The starting design is a 117-residue nanobody (VHH) modelled against a HigB family toxin from a type II toxin-antitoxin system of Cyanobacteriota.

Target sequence: MHLITRPRLLEDAEGFPKDIQKEVRAWCSVVKKAEWQCLDDIRSTYSRSVDKVGNFLVFNIKTCRLIVGFNYESQTLYYKYFLTHDEYDQEEWKNDPYFKKVEKE

Starting nanobody: QLQLVESGGGLVQAGGSMRLSCAASGFSSIYLMGWHRQAPGKQRELVAKIYFRRTQYDDSVKGRFTISRDNTKNTVYLQMNSLKVEDTAVYYCAARAFLGLLIYDYWGQGTQVTVSS

Here is the predicted structure of the unmutated complex.
């Protein structure tokens, strides 16, 4: 699948510890090779470390949360937020207009 | 129309303080705001940014500058204390916002800060 935008995600991850940065790069490598068609396909690789929340996919990256939009037809993931656990729990990211958008996929 | 408008710049003596403001208008979602500066003959460099509640500063301004955001006014501030002549630059407000699923960077027109000794 394509990630839009890998450079943005890597730039935002620079503010985190090196072990988190390494896990973000590993995630990007998996995505590049993946051909996921649904959440169950993603869970074959990430098991309980991925979930769909509203119109987003949320990946656990150690203590952080990586939030992406998705389109299986175009085979594209859209980087939205890279959050600490506390920021994720505050739920301000749910104010994104795309969170509530209903899509049939 | 999407706009970032800086204000609060001007002339100040070394050791003084100044507060910059940047008002954002027309944006539906802004998740990162910040300040960059450009001295004559230099490249634009990051000064400070705020992402939700996390802040990041360039090493040259740590302990002297403070970034803050008022989400109710969609405004970011830069409090600059203990100003040095080396802080003289045009200061630019920056915002990162979504248009649907895509990320875009926006810049203000800049405000001049001049620190005299």
């Amino acid at each position: 699948m394509h990630l839009i935008t890998r450079p943005r995600l890597l730039e935002d991850a620079e503010g985190f510890p090196k072990d988190i940065q390494k896990e973000v790069r590993a995630w990007c490598s998996v995505v590049k090779k993946a051909e996921w068609q649904c959440l169950d396909d993603i869970r074959s690789t990430y098991s309980r470390s991925v979930d769909k929340v509203g119109n987003f996919l949320v990946f656990n990256i150690k203590t952080c949360r990586l939030i992406v939009g998705f389109n299986y037809e175009s085979q594209t993931l859209y980087y939205k937020y890279f959050l600490t656990h506390d920021e994720y729990d505050q739920e301000e990211w749910k104010n994104d207009p795309y969170f509530k958008k209903v899509e049939k996929e | 129309q999407l706009q970032l408008v800086e204000s609060g710049g001007g002339l100040v003596q070394a050791g003084g303080s100044m507060r910059l403001s940047c008002a954002a208008s027309g944006f539906s979602s802004i998740y990162l705001m910040g300040w960059h500066r450009q001295a004559p003959g230099k490249q634009r460099e990051l000064v400070a940014k705020i992402y939700f509640r996390r802040t990041q500063y360039d090493d040259s301004v740590k302990g002297r500058f403070t970034i803050s955001r008022d989400n109710t006014k969609n405004t970011v501030y830069l409090q600059m204390n203990s100003l040095k002549v080396e802080d003289t630059a045009v200061y630019y407000c920056a915002a990162r916002a979504f248009l649907g699923l895509l990320i875009y960077d926006y810049w203000g027109q800049g405000t001049q800060v001049t620190v005299s000794s």

All structures and binding effects described here are computed, not measured. Numbering is sequential along each chain, with no antibody scheme, and residues belong to the nanobody unless assigned to the target.

In CDR2, Y51 and R54 hydrogen-bond to the backbone of target F82, while F52, R53 and R54 meet a helical region bearing target E87 and E92. CDR3 covers target strand residues Y78 to Y81 and forms salt bridges with target R8, E11 and D12 on another helix. From CDR1, Y31 rests against target Y81.

## Mutant 1

S29N/F52D/R96L/G100A scores far below the starting design, which remains the running best. No reliable complex is predicted, so only the former contacts offer clues. F52D puts a carboxylate where a ring lay among target Y81, L83, E87, E92 and W93, and R96L removes the charge paired with target E11 and D12. Either could contribute.

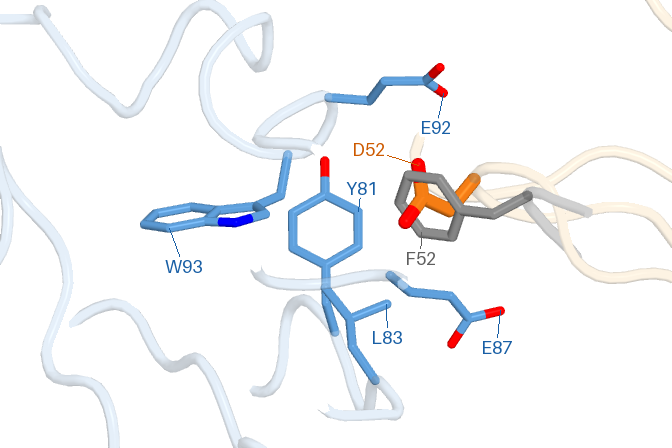
F52D beside target Y81, L83, E87, E92 and W93, with the old side chain gray, the new one orange and target residues blue. Each close-up shows one of several predicted models, with close polar atoms joined by dashes; a bond that most other predictions lack is treated as absent in the text.

## Mutant 2

R96K/F98R is a predicted loss, and its placement is uncertain. Lysine keeps the charge at position 96, but F98R replaces a ring lying against target K80 and Y81 with a cation, which that target lysine may repel.

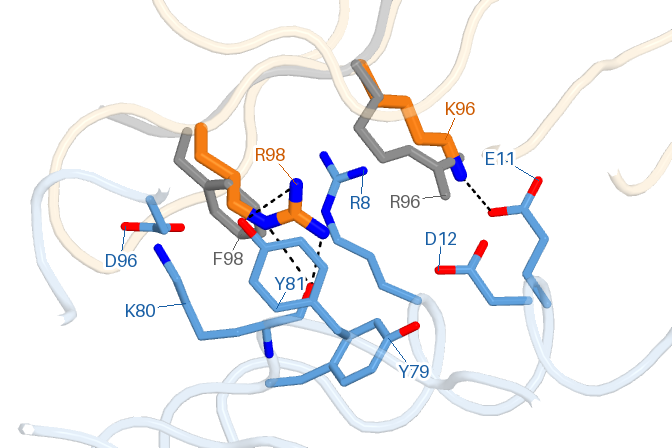
F98R and R96K with target R8, E11, D12, K80 and Y81.

## Mutant 3

R53L/F98M/G100Y/I103L scores about level with the running best and is not kept. L53 gives up the salt bridge to target E92 but lies along target D86, E87 and Q90. The CDR3 replacements preserve their predecessors' contacts, including the backbone hydrogen bond from position 100 to target K80, although R96 loses its pairing with target E11.

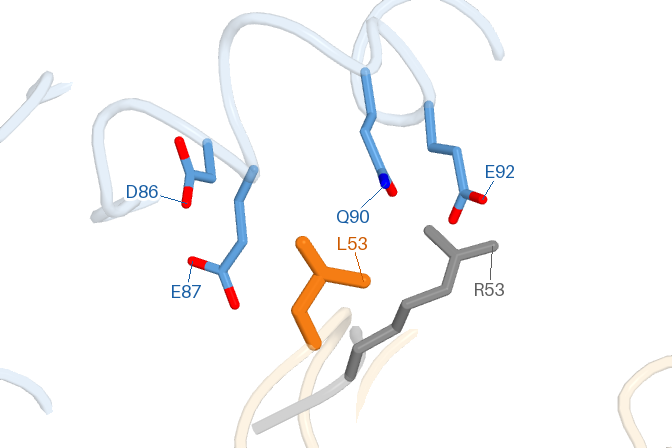
R53L with target D86, E87, Q90 and E92.

## Mutant 4

S28T/R53T leaves the prediction essentially unchanged and is set aside. T28 reaches target P97, and T53 trades target Q90 and E92 for hydrogen bonds to target E87. Lost packing by Y51 and R54 may offset these additions.

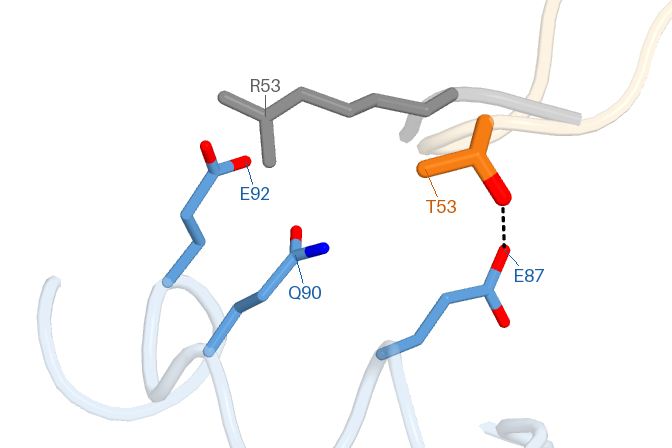
R53T with target E87, Q90 and E92.

## Mutant 5

Y51D/R54K/R96K/G100A is expected to hurt binding and yields no dependable structure. Both side chains that hydrogen-bonded to the backbone of target F82 are replaced. Aspartate lacks tyrosine's reach and lysine lacks arginine's broad hydrogen-bonding group, which may loosen the hold on this strand.

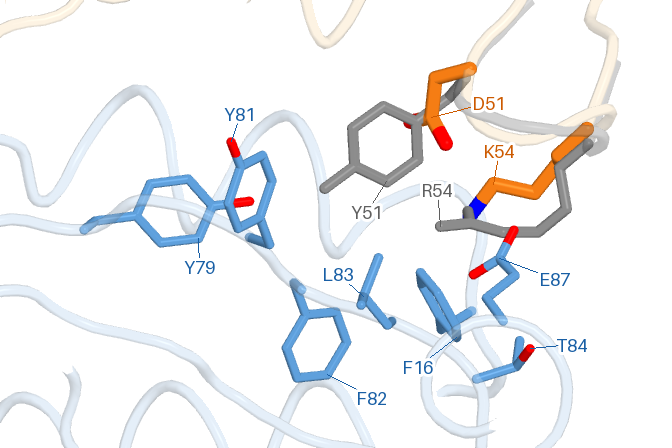
R54K and Y51D with target F16, F82, L83, T84 and E87.

## Mutant 6

R54L/L101F scores below the running best, with its binding mode unresolved. Leucine cannot reproduce the polar bonds from R54 to target F82 and E87. Phenylalanine may also fit poorly where L101 met target Y78 and Y98, but the effects cannot be separated.

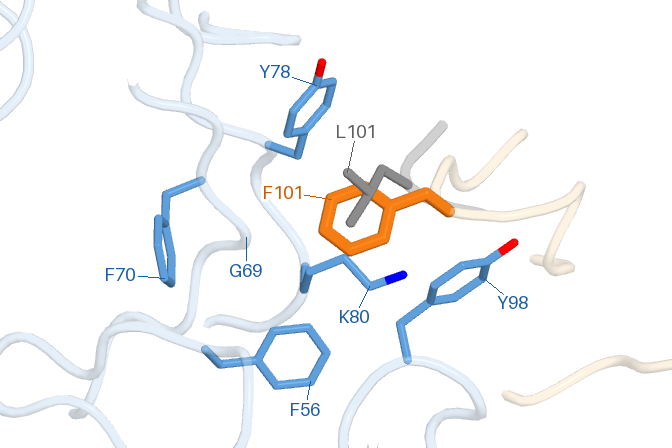
L101F with target F56, G69, Y78, K80 and Y98.

## Mutant 7

R53K/R96I/F98A/L101I is roughly neutral, so the starting design stays. The salt bridges at positions 53 and 96 disappear, and A98 only grazes the target. I101 may compensate: it retains target Y78 and Y98, reaches target G69 and adds a backbone hydrogen bond to target K80.

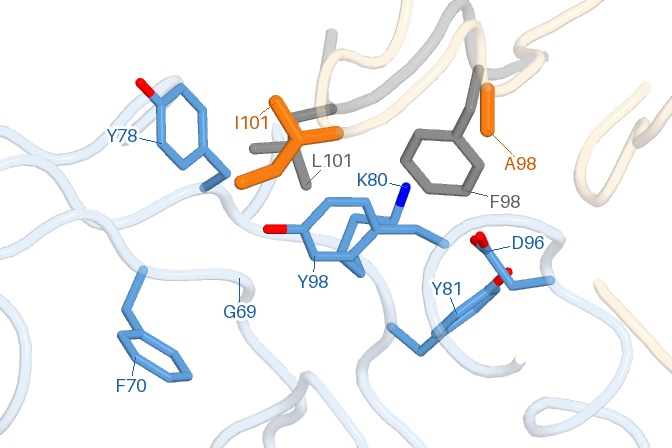
L101I and F98A with target G69, Y78, K80, Y81 and Y98.

## Mutant 8

Y31L/R53S is a predicted gain and becomes the running best. L31 sits against target Y81 as tyrosine did. S53 surrenders the bonds to target Q90 and E92, and F52 loses contact with target W93. These contact changes do not explain the improvement.

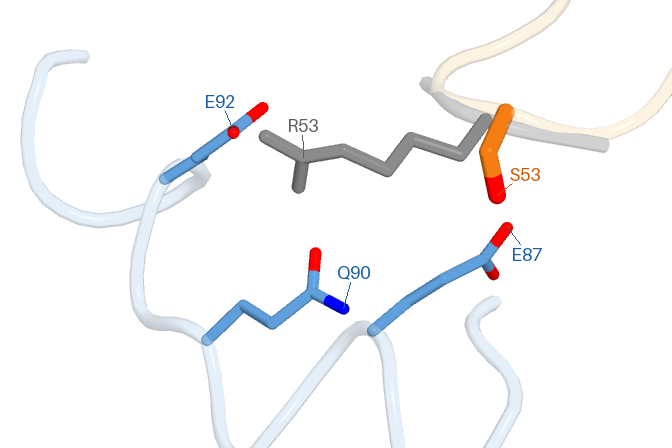
R53S with target E87, Q90 and E92.

## Mutant 9

Adding S29W/R54T/L101H/I103V brings a predicted loss. W29 gains contacts with target Y81 and N95 to P97. However, T54 keeps only its association with target E87, now without a salt bridge, and lets go of target F16 and F82. H101 places a more polar ring against target Y78 and Y98, and G100 loses its bond to target K80. These changes plausibly outweigh the new CDR1 contacts.

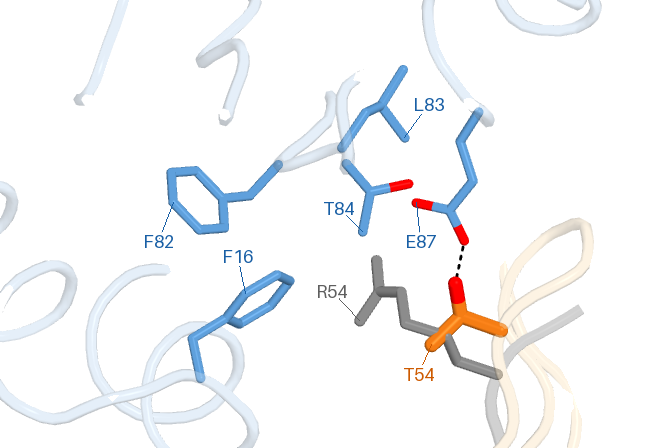
R54T with target F16, F82 and E87.

## Mutant 10

L31P/I103E scores above the running best and is carried forward. P31 maintains contact with target Y81, while E103 adds a salt bridge to the existing packing against target R8. In CDR1, S28 now meets target P97, and S29 engages target Y81 and D96. The benefit could come from the charge pair, from proline shaping CDR1, or from both.

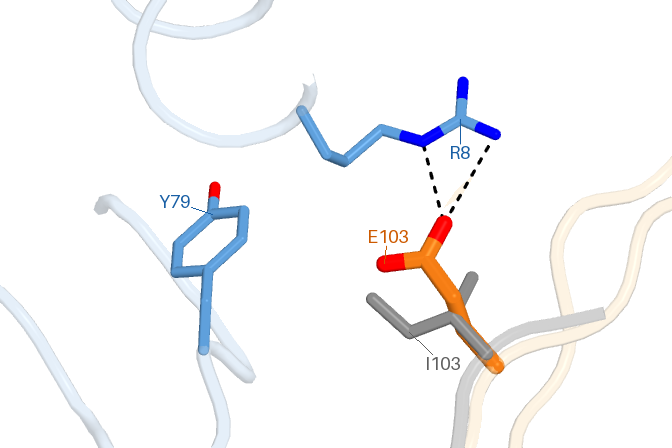
I103E with target R8 and Y79.

## Mutant 11

S28Y/F98V is expected to hurt. Y28 contacts target P97 as serine did, whereas V98 only brushes target K80 and Y81. CDR2 also loses contacts with target W93 and E87. Removing the ring may matter, though the tolerance of alanine in mutant 7 suggests that the cost depends on accompanying mutations.

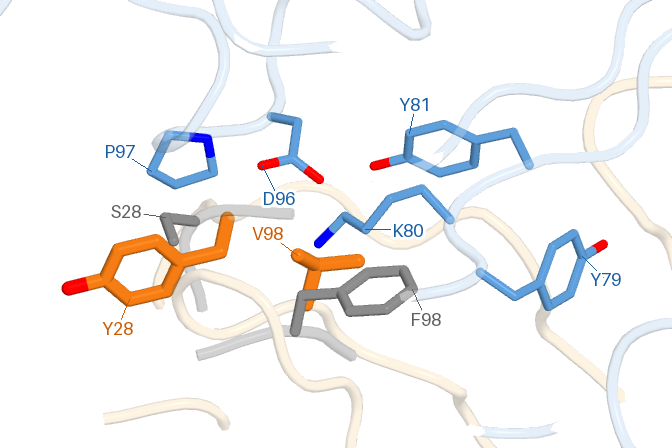
F98V and S28Y with target K80, Y81, D96 and P97.

## Mutant 12

With S29R/S53R/L99D/E103A, the design scores above the running best and replaces it. R29 leaves target Y81 and D96 to form a salt bridge with target E92, as does the restored R53. A103 still touches target R8 without the charge pair, and D99 has no persistent partner. Positive charge around target E92 is a plausible source of the gain, though no mutation is tested alone.

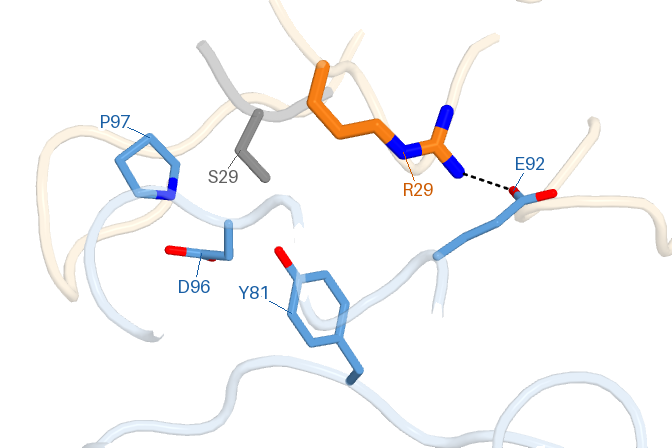
S29R with target Y81, E92, D96 and P97.

## Mutant 13

F98K/L101A produces a large predicted loss. K98 makes no stable contact where phenylalanine covered target K80 and Y81. A101 leaves target Y78 and Y98 and merely skims target T5 and R8. Removing both hydrophobic side chains appears to displace CDR3 from the strand.

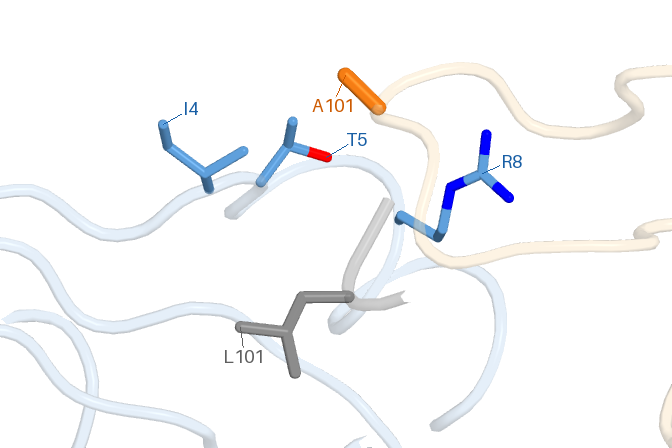
L101A with target I4, T5 and R8, the previous nanobody superposed on the new pose.

## Mutant 14

Y51F/L102D makes no appreciable difference and is not retained. Without the hydroxyl, F51 loses the hydrogen bond to target F82, but its ring lies against target Y81 and L83. D102 largely releases target Y78. New contacts from R29 to target Y81 and D96 may help balance these losses.

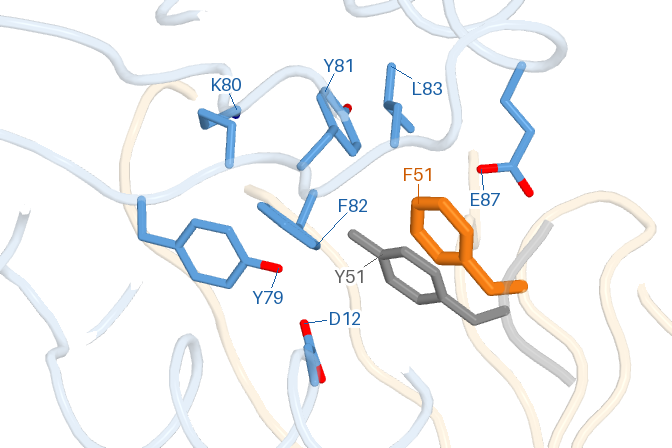
Y51F with target Y81, F82 and L83.

## Mutant 15

P31F/Y51I/R96Y/F98V scores far below the running best and cannot be placed with confidence. The mutations alter positions 31 and 98, both previously against target Y81, and remove the groups that bonded to target F82 and D12. The damage may be cumulative.

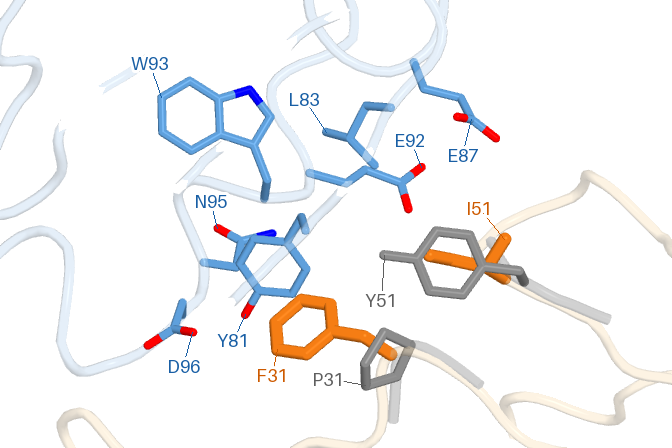
Y51I and P31F with target Y81, L83, E92 and W93.

## Mutant 16

Y51W/R53N/R54Y/D105W is expected to hurt severely. Salt bridges to target E92, E87 and R8 vanish, along with the hydrogen bonds to target F82. W51 instead meets target D12 and Y81, N53 bonds to target Q90, and Y54 turns toward target G15. These contacts seem a poor substitute for the original polar network.

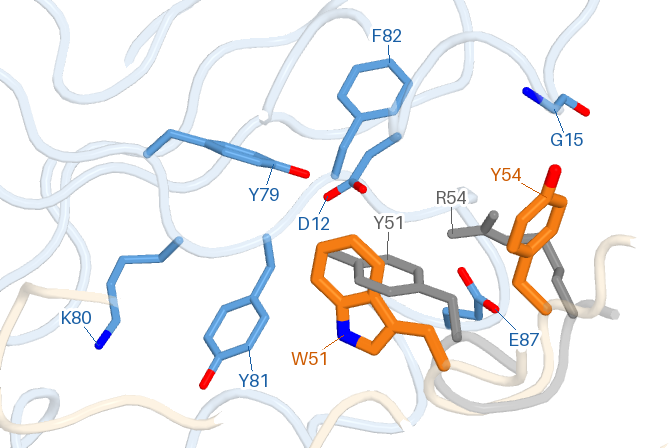
Y51W and R54Y with target D12, G15, Y81, F82 and E87.

## Final design and target preferences

The best design overall is mutant 12, which differs from the start by S29R/Y31P/L99D/I103A. It scores far above the starting design, and its interface is predicted with moderate confidence.

Final nanobody: QLQLVESGGGLVQAGGSMRLSCAASGFSRIPLMGWHRQAPGKQRELVAKIYFRRTQYDDSVKGRFTISRDNTKNTVYLQMNSLKVEDTAVYYCAARAFDGLLAYDYWGQGTQVTVSS

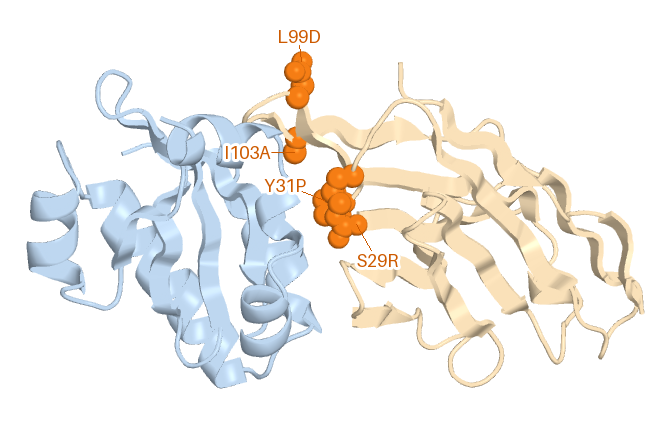
The final complex, with the target pale blue, the nanobody pale orange and side chains that differ from the start as orange spheres.

The predictions favor a nanobody that covers the target strand from Y78 to L83 with nonpolar side chains and offers arginines to the acidic helix beside it. In CDR2, this means tyrosine or phenylalanine at 51, the F52 ring, and R54 linking target F16, F82 and E87. Every mutant that replaces R54 scores lower, although each also carries other mutations. R29 and R53 pair with target E92 in the best design, but position 53 accepts varied residues.

In CDR3, leucine or isoleucine at 101 suits target Y78 and Y98, and phenylalanine or methionine at 98 suits target K80 and Y81. R96 and D105 complement target D12 and R8, respectively, though R96 is replaceable in one combination. Position 103 is permissive, and in CDR1 both leucine and proline at 31 appear in improved designs.

The combinations to avoid, by these predictions, are those that replace R54, put a charge at 51, 52 or 98, or strip the hydrophobic side chains from 98 and 101 together.